Target, a MoaD/ThiS family protein from Eubacteriales: MALIRFLAPFNKITKVDSLQLDVKSIREMAGELVNIFGKEMDVILNKEGELSPGIVILVNRRNAHTLKGADTVLQEDSEVIIVPYIYGG

Starting antibody Fv, with VH and VL each numbered sequentially: VH: QVQLVQSGSELKKPGASVKVSCKASGYTFDNDIINWVRQAPGQGLEWMGWINIGIGFPTYAQGFTGRFVFSLDTSVSTAYLQISSLKAEDTAVYYCARDDDGDGEDDYFPFYMDVWGQGTTVTVSS VL: DIQMTQSPSTLSASVGDRVTITCRASQSIYSRLAWYQQKPGKAPKLLIYKASNLASGVPSRFSGSGSGTEFTLTISSLQPDDFATYYCQQDRILGDTFGQGTKLEIK

A model of the two together, with the target as the first chain:
Amino acid sequence: MALIRFLAPFNKITKVDSLQLDVKSIREMAGELVNIFGKEMDVILNKEGELSPGIVILVNRRNAHTLKGADTVLQEDSEVIIVPYIYGG
Amino acid sequence: QVQLVQSGSELKKPGASVKVSCKASGYTFDNDIINWVRQAPGQGLEWMGWINIGIGFPTYAQGFTGRFVFSLDTSVSTAYLQISSLKAEDTAVYYCARDDDGDGEDDYFPFYMDVWGQGTTVTVSS
Amino acid sequence: DIQMTQSPSTLSASVGDRVTITCRASQSIYSRLAWYQQKPGKAPKLLIYKASNLASGVPSRFSGSGSGTEFTLTISSLQPDDFATYYCQQDRILGDTFGQGTKLEIK
């Protein structure tokens, strides 16, 4: 199952720092997080079903926006980190 | 040619600080992972953590969450390791290393360091 | 916390020998394991990634196998250039990332 890690403030919504999910994409993960934790988690995708620009998701330490966004594939050994904001440069 | 070139060796006294640089060339310094790895004299490799270059997000291994700071200057394609309040036990070779970006397919797994800097020896002695 | 245990710590062998080095994880890391070779005064060199994939430019006498908690690096016919220290590495779980190393020495 993919390992999902929540940083603040998301770990305050979920009440856990991590969760394992059997999901095959960021899109599927976003759907399951809403199913488990409610609509406070529906910020990951926008209305068009694309990865929200204000959310940073690291799949195996890489920014999903530079991969396939919401269609980024997750594998059984994938690590996903949900980060509330961007930066540095 | 892809390279990571580190700054030169440093001799320091306890309590001082050091900043090791790691300059990338031959590829775009925009969304890779830079790892930092320590090797004390006669000892094995010790992973210190990583920094995501695109977002500047550092993660530190347990034991490296205090005096160790990873940072970037993307304008000169350079990652930095700063160690403050140096102790004798900080004497080591410090390596930077880039994660490979995988095989380019949907099963991307960037967990192996394919390009290494030459190492920077930091010696802390009174 | 994950623990990575590499064995043996030191291995003496002769040119032409078949050599096997083992790496054990205290928890499943699936196939998220790499092998590195290091010679004195040099940076480590990637040999194997994803447990069994040969890195570019690495001789075919090197092979890796395993998944889950137990992994092996095999050198099918040892050459003079292969005397070095070998490290396994995982990054699936926080804790020990590298094994302690195996020094491969000439007999």

All structures and binding outcomes here are a computer model's predictions, not measurements.

## Candidate 1

Problem. VH Asn35 hydrogen-bonds to target Arg61, while VH Asp99 and VL Asp91 form salt bridges with it. What would you expect from VH N35I and D99N with VL D91Y?

Solution. Expect weaker binding than the start. No reliable pose emerges, perhaps because the arginine loses three polar partnerships at once.

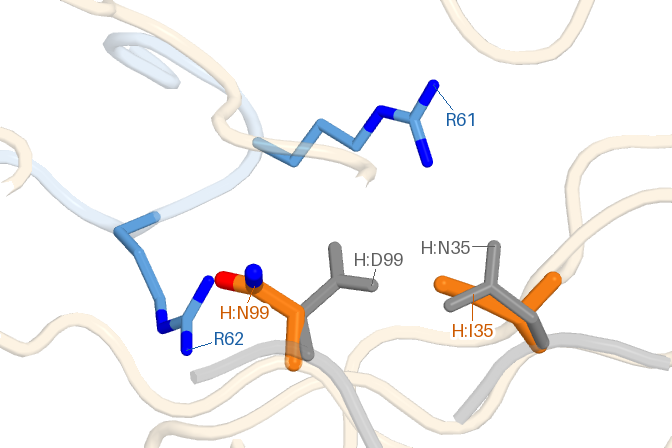
VH D99N and N35I overlaid on the earlier pose near target Arg61 and Arg62, with old side chains gray, new ones orange and target residues blue. Here and below, any dashes link polar atoms that lie close in one sampled model; the text goes by what most predictions agree on, which may be fewer bonds.

## Candidate 2

Problem. VH Gly56 grazes target Tyr87, VH Asp99 pairs with target Arg61, and VH Phe111 rests against target Asn60 and Arg61. Statement: VH G56R, D99L and F111S would impair recognition. True?

Solution. Not true; predicted recognition improves, making this the running best. VH Arg56 finds no steady partner and Leu99 only brushes the target, but Ser111 hydrogen-bonds to target Arg61. VH Phe109 gains packing and Pro110 a backbone hydrogen bond, suggesting that CDR-H3 settles in better despite the lost salt bridge.

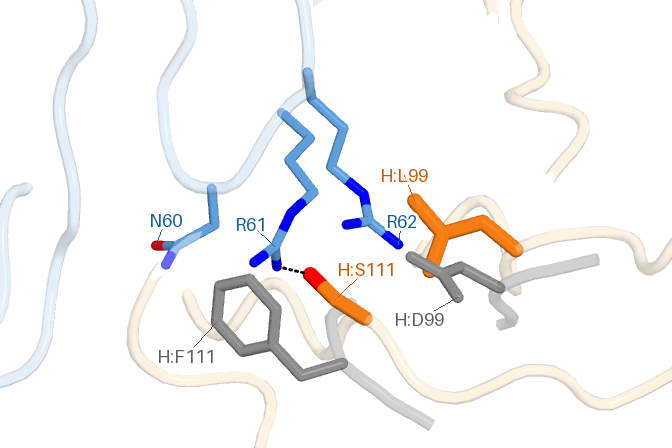
VH F111S and D99L near target Asn60, Arg61 and Arg62.

## Candidate 3

Problem. VL Tyr30 lies against target Glu76 and Asp77. VL Ile93 contacts target Leu3 and Glu79, and its backbone bonds to target Arg61. Do VL Y30H and I93F hurt or help?

Solution. They hurt predicted binding badly, leaving no dependable pose. Histidine may cover less surface, or phenylalanine may crowd the target's strands.

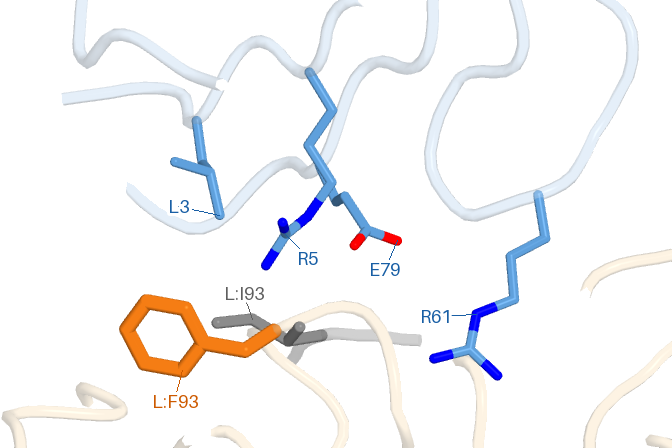
VL I93F near target Leu3, Arg5, Arg61 and Glu79.

## Candidate 4

Problem. VH Phe57 covers target Leu7, Val83 and Tyr87, while VL Ile93 touches target Leu3, Glu79 and Arg61. What should VH F57I with VL I93N do?

Solution. Expect weaker binding. VH Ile57 reaches only target Val83. VL Asn93 hydrogen-bonds to target Arg5, but VL Arg32 loses its salt bridge to target Asp77. The hydrophobic patch probably suits a broad ring better.

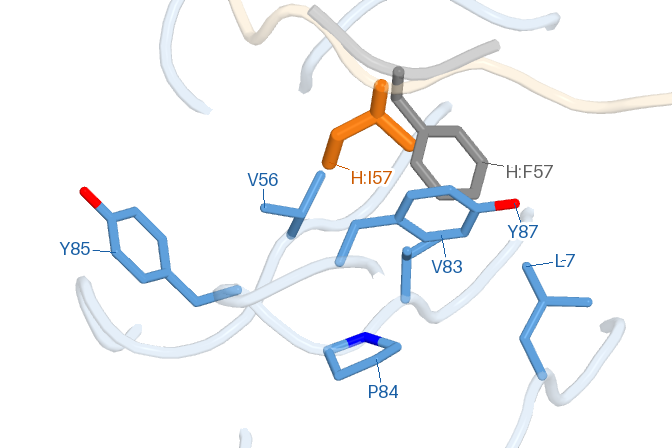
VH F57I near target Leu7, Val83 and Tyr87.

## Candidate 5

Problem. VH Gly54 has no steady contact. VL Leu94 packs against target Arg61 and Ile81, with backbone bonds to target Arg5 and Glu79. Would VH G54D and VL L94T impair recognition?

Solution. No; predicted recognition improves, and both are carried forward. VH Asp54 hydrogen-bonds to target Asn63, and VL Thr94 bonds to target Glu79 through both backbone and side chain. These polar matches seemingly outweigh the lost packing.

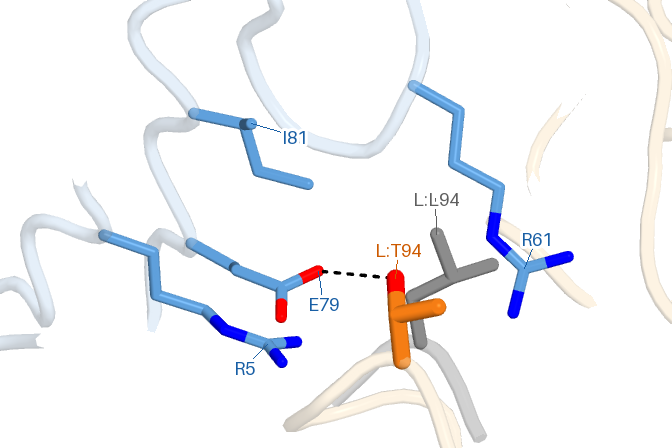
VL L94T near target Arg5, Arg61, Glu79 and Ile81.

## Candidate 6

Problem. VH Gly102 has no lasting contact, whereas VL Arg32 holds target Asp77 by a salt bridge, packing and a bond to its backbone. Do VH G102R and VL R32Y hurt or help?

Solution. They hurt greatly in the prediction, and no credible pose remains. Tyrosine cannot replace the charge pairing, a likely cause, though losing the flexible glycine may contribute.

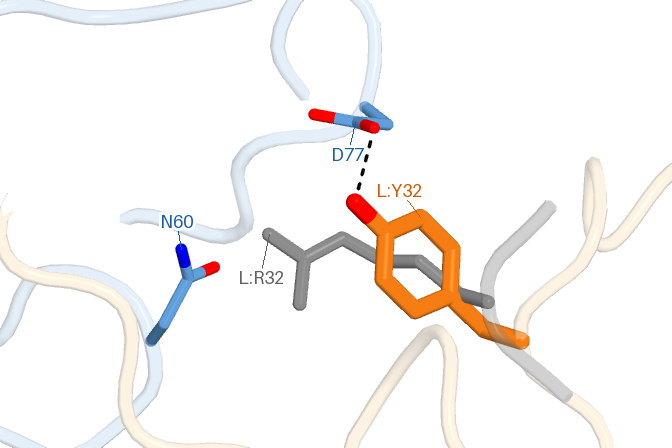
VL R32Y near target Asn60 and Asp77.

## Candidate 7

Problem. VH Ile55 contacts target Val56 and Asn63, VL Arg32 grips target Asp77, and VL Ile93 skims target Leu3, Arg5 and Glu79. What would you expect from VH I55L with VL R32H and I93P?

Solution. Expect much weaker binding. The pose is uncertain, but the salt bridge is again removed, and proline may distort CDR-L3.

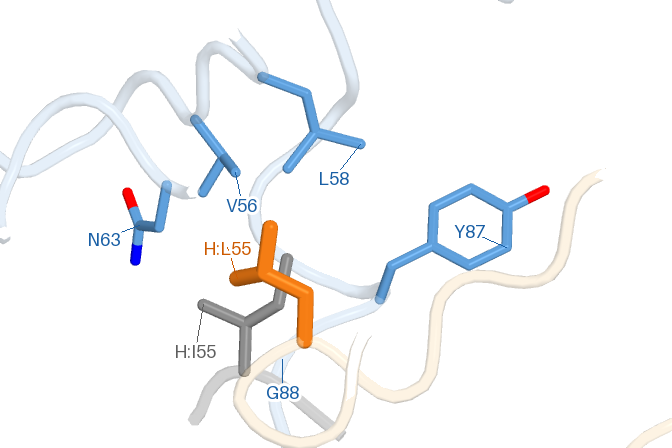
VH I55L near target Val56, Leu58 and Asn63.

## Candidate 8

Problem. VL Ile93 lightly touches target Leu3, Arg5 and Glu79, and VL Thr94 bonds twice to that glutamate. Statement: VL I93E and T94M would impair recognition. True?

Solution. True, as predicted; the running best stays. VL Glu93 packs against target Leu3 and VL Met94 against target Arg5. Losing the hydroxyl's bond to target Glu79 plausibly matters, and several CDR-H3 contacts also disappear.

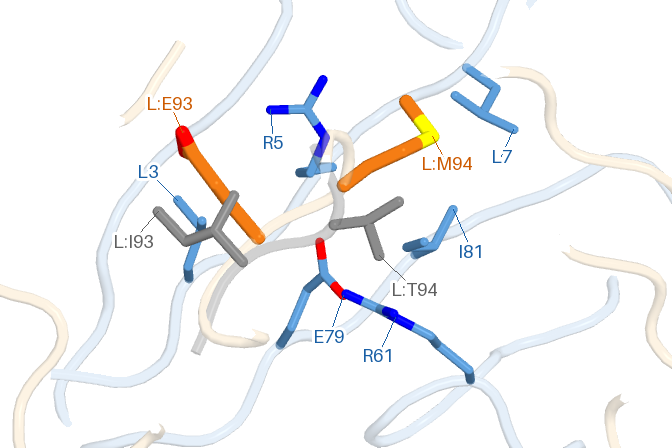
VL T94M and I93E near target Leu3, Arg5 and Glu79.

## Candidate 9

Problem. VL Tyr30 bonds to the target Met1 backbone and lies against target Glu76 and Asp77, the partner of VL Arg32. Do VL Y30W and R32L hurt or help?

Solution. They hurt predicted binding severely, with no trustworthy pose. A bulkier ring and a nonpolar leucine probably suit this acidic loop poorly.

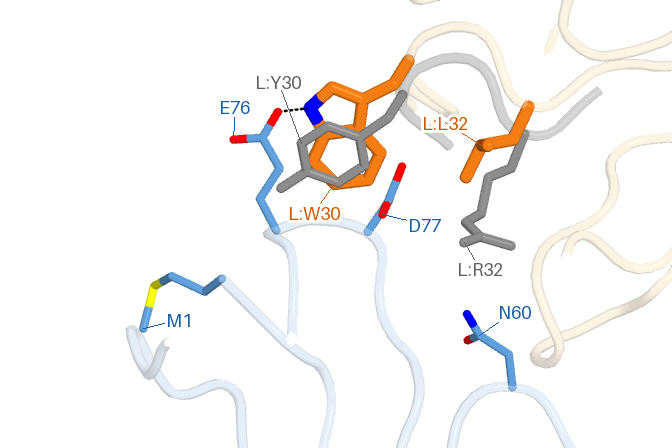
VL Y30W and R32L near target Met1, Glu76 and Asp77.

## Candidate 10

Problem. VH Ile55 sits against target Val56 and Asn63, and the VH Pro110 backbone bonds to target Arg62. What should VH I55L and P110E do?

Solution. Expect roughly unchanged binding; neither is kept. Leucine preserves the packing, and glutamate the backbone bond. This suggests that candidate 7 suffered mainly from its VL mutations.

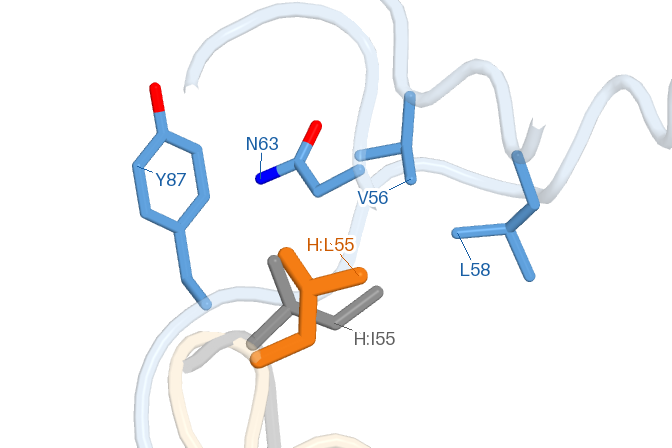
VH I55L near target Val56, Leu58 and Asn63.

## Candidate 11

Problem. VL Arg92 bonds to the backbones of target Met1 and Ser78 and contacts target Asp77. VL Thr94 holds target Glu79. Would VL R92Y and T94K impair recognition?

Solution. Yes, predicted recognition suffers. VL Tyr92 keeps only the packing, and VL Lys94 only the backbone bond, forming no salt bridge. The lost side-chain hydrogen bonds are the likely cost.

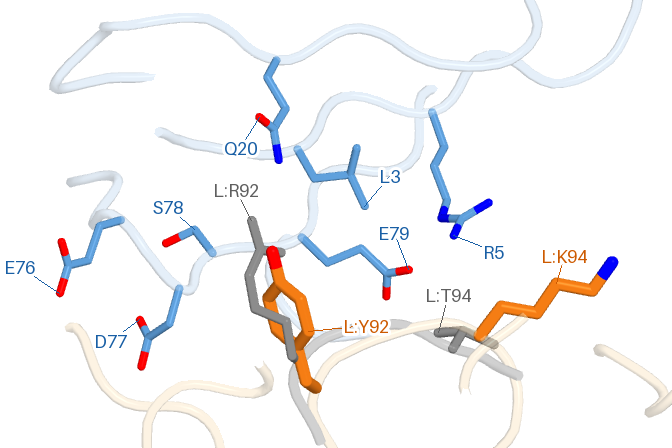
VL R92Y and T94K near target Asp77, Ser78 and Glu79.

## Candidate 12

Problem. VH Asn31 now has no steady contact, and VL Ile93 just grazes target Leu3, Arg5 and Glu79. Do VH N31H and VL I93E hurt or help?

Solution. They help predicted binding and join the running best. VH His31 brushes target Thr66, while VL Glu93 packs against target Leu3 and forms a salt bridge with target Arg5. That bridge may explain the gain; it is absent in candidate 8, where VL Met94 lies against the arginine.

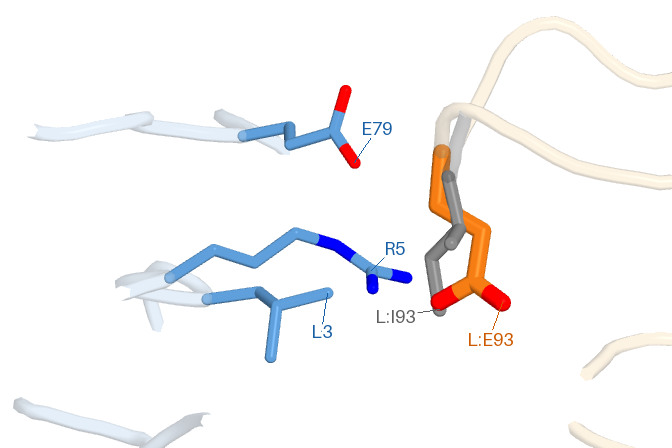
VL I93E near target Leu3, Arg5 and Glu79.

## Candidate 13

Problem. VH Asn52 bonds to the target Arg61 backbone. VL Tyr30 bonds to the target Met1 backbone and contacts target Glu76 and Asp77. What would you expect from VH N52Y with VL Y30H?

Solution. Expect far weaker binding. VH Tyr52 packs against target Leu58 and Arg61, and VL His30 keeps its packing, but both hydrogen bonds vanish. VH Trp50 and Ile55 also lose target Leu58, suggesting that the new tyrosine displaces its neighbours.

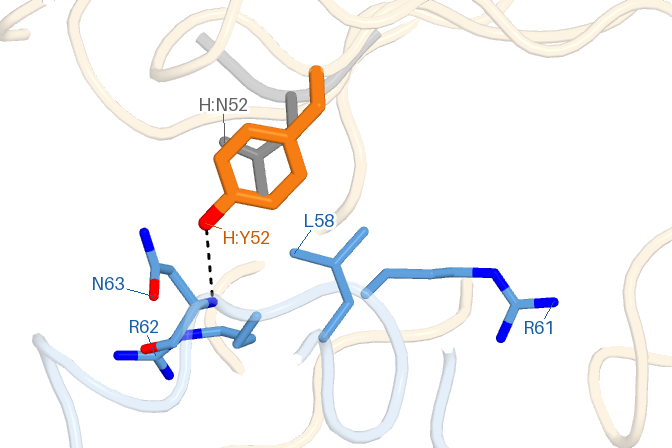
VH N52Y near target Leu58, Arg61, Arg62 and Asn63.

## Candidate 14

Problem. VH Ile55 contacts target Val56 and Leu58. VH Phe109 nestles among target Val59, Asn60, Arg62, Leu67 and Thr72, and VL Ala55 has no steady partner. Statement: VH I55V and F109Y with VL A55E would impair recognition. True?

Solution. Not true; predicted recognition improves, and all three are kept. VH Val55 contacts target Val56 and Asn63, VH Tyr109 retains target Val59, Arg62 and Leu67, and VL Glu55 stays unengaged. A new salt bridge from VH Asp107 to target Lys68 may help, but the mutated residues' own contacts do not explain the gain.

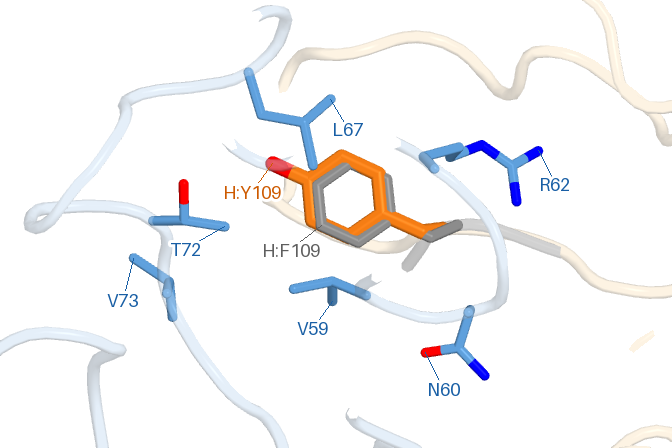
VH F109Y near target Val59, Arg62 and Leu67.

## Candidate 15

Problem. VH Gly102 and VL Gly95 lack steady contacts, and the VH Pro110 backbone bonds to target Arg62. Do VH G102F and P110Y with VL G95P hurt or help?

Solution. Neither, by prediction, so the running best stands. The glycines' replacements stay unengaged and the backbone bond survives. VH Tyr108 gains target Gln75 and Asp77, perhaps offsetting contacts lost by VH Leu99, VH Asp100 and VL Arg92.

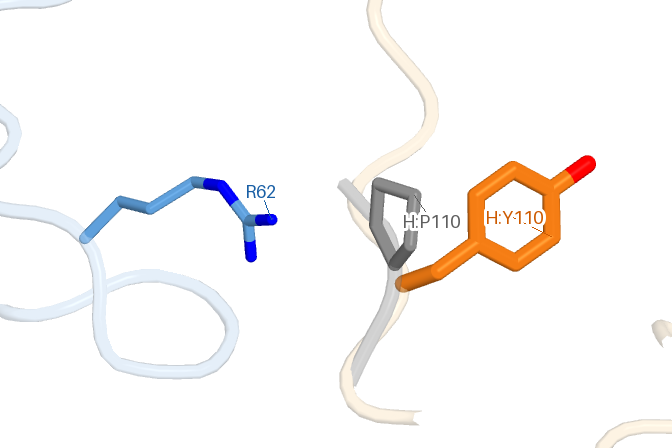
VH P110Y near target Arg62.

## Candidate 16

Problem. VH Thr28 has no lasting contact, and VH Pro110 bonds to target Arg62. What should VH T28S and P110Y do?

Solution. Expect about the same binding; neither is kept. VH Ser28 stays unengaged, and VH Tyr108 gains contacts while VH His31 and VL Glu93 lose packing. The bond from VH position 110 persists, presumably because it needs only the backbone.

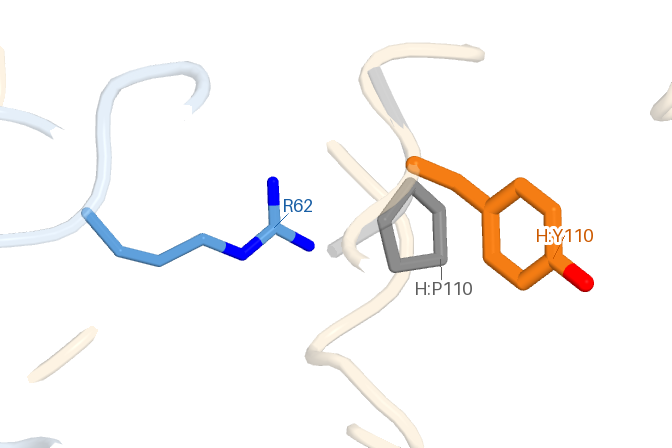
VH P110Y beside target Arg62.

## What the predictions favor

Candidate 14 is the overall best, with far better predicted binding than the start and a confidently modelled interface. It carries VH N31H, G54D, I55V, G56R, D99L, F109Y and F111S, plus VL A55E, I93E and L94T.

Final sequence: VH: QVQLVQSGSELKKPGASVKVSCKASGYTFDHDIINWVRQAPGQGLEWMGWINIDVRFPTYAQGFTGRFVFSLDTSVSTAYLQISSLKAEDTAVYYCARLDDGDGEDDYYPSYMDVWGQGTTVTVSS VL: DIQMTQSPSTLSASVGDRVTITCRASQSIYSRLAWYQQKPGKAPKLLIYKASNLESGVPSRFSGSGSGTEFTLTISSLQPDDFATYYCQQDRETGDTFGQGTKLEIK

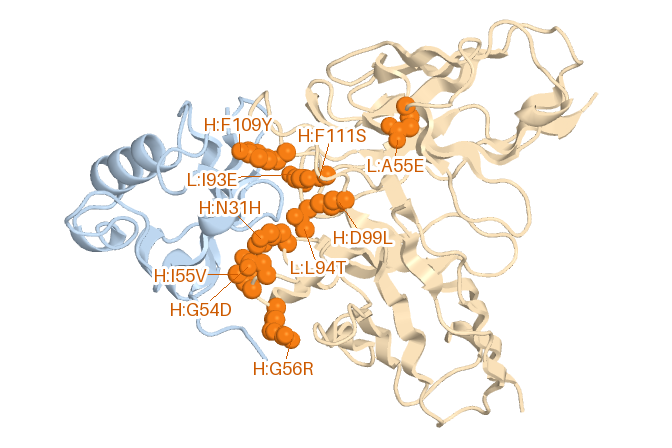
The final complex, with the target pale blue, the binder pale orange and side chains that differ from the start as orange spheres.

Because mutations come in groups, preferences at single positions are inferences. The predictions favor surrounding target Arg61 with polar partners (VH Asn35, VH Asn52 and VL Asp96) and packing (VH Ile33, Trp50 and Leu99), while the CDR-H3 backbone bonds to target Arg62. Aromatic rings at VH 57 and 109 suit the patches around target Leu7 and Val83, and target Val59 and Leu67, respectively.

The target's acidic loop at Glu76 and Asp77 favors VL Tyr30, Arg32 and Arg92. Target Glu79 suits a small hydroxyl side chain at VL 94, and target Arg5, Asn63 and Lys68 suit acids at VL 93, VH 54 and VH 107, respectively. VH 55 accepts several aliphatic residues, and VH 110 is permissive.

The predictions argue against replacing VL Tyr30 or Arg32, putting a bulky ring at VH 52, shrinking VH Phe57, lengthening VL Thr94, or stripping several polar partners from target Arg61 at once.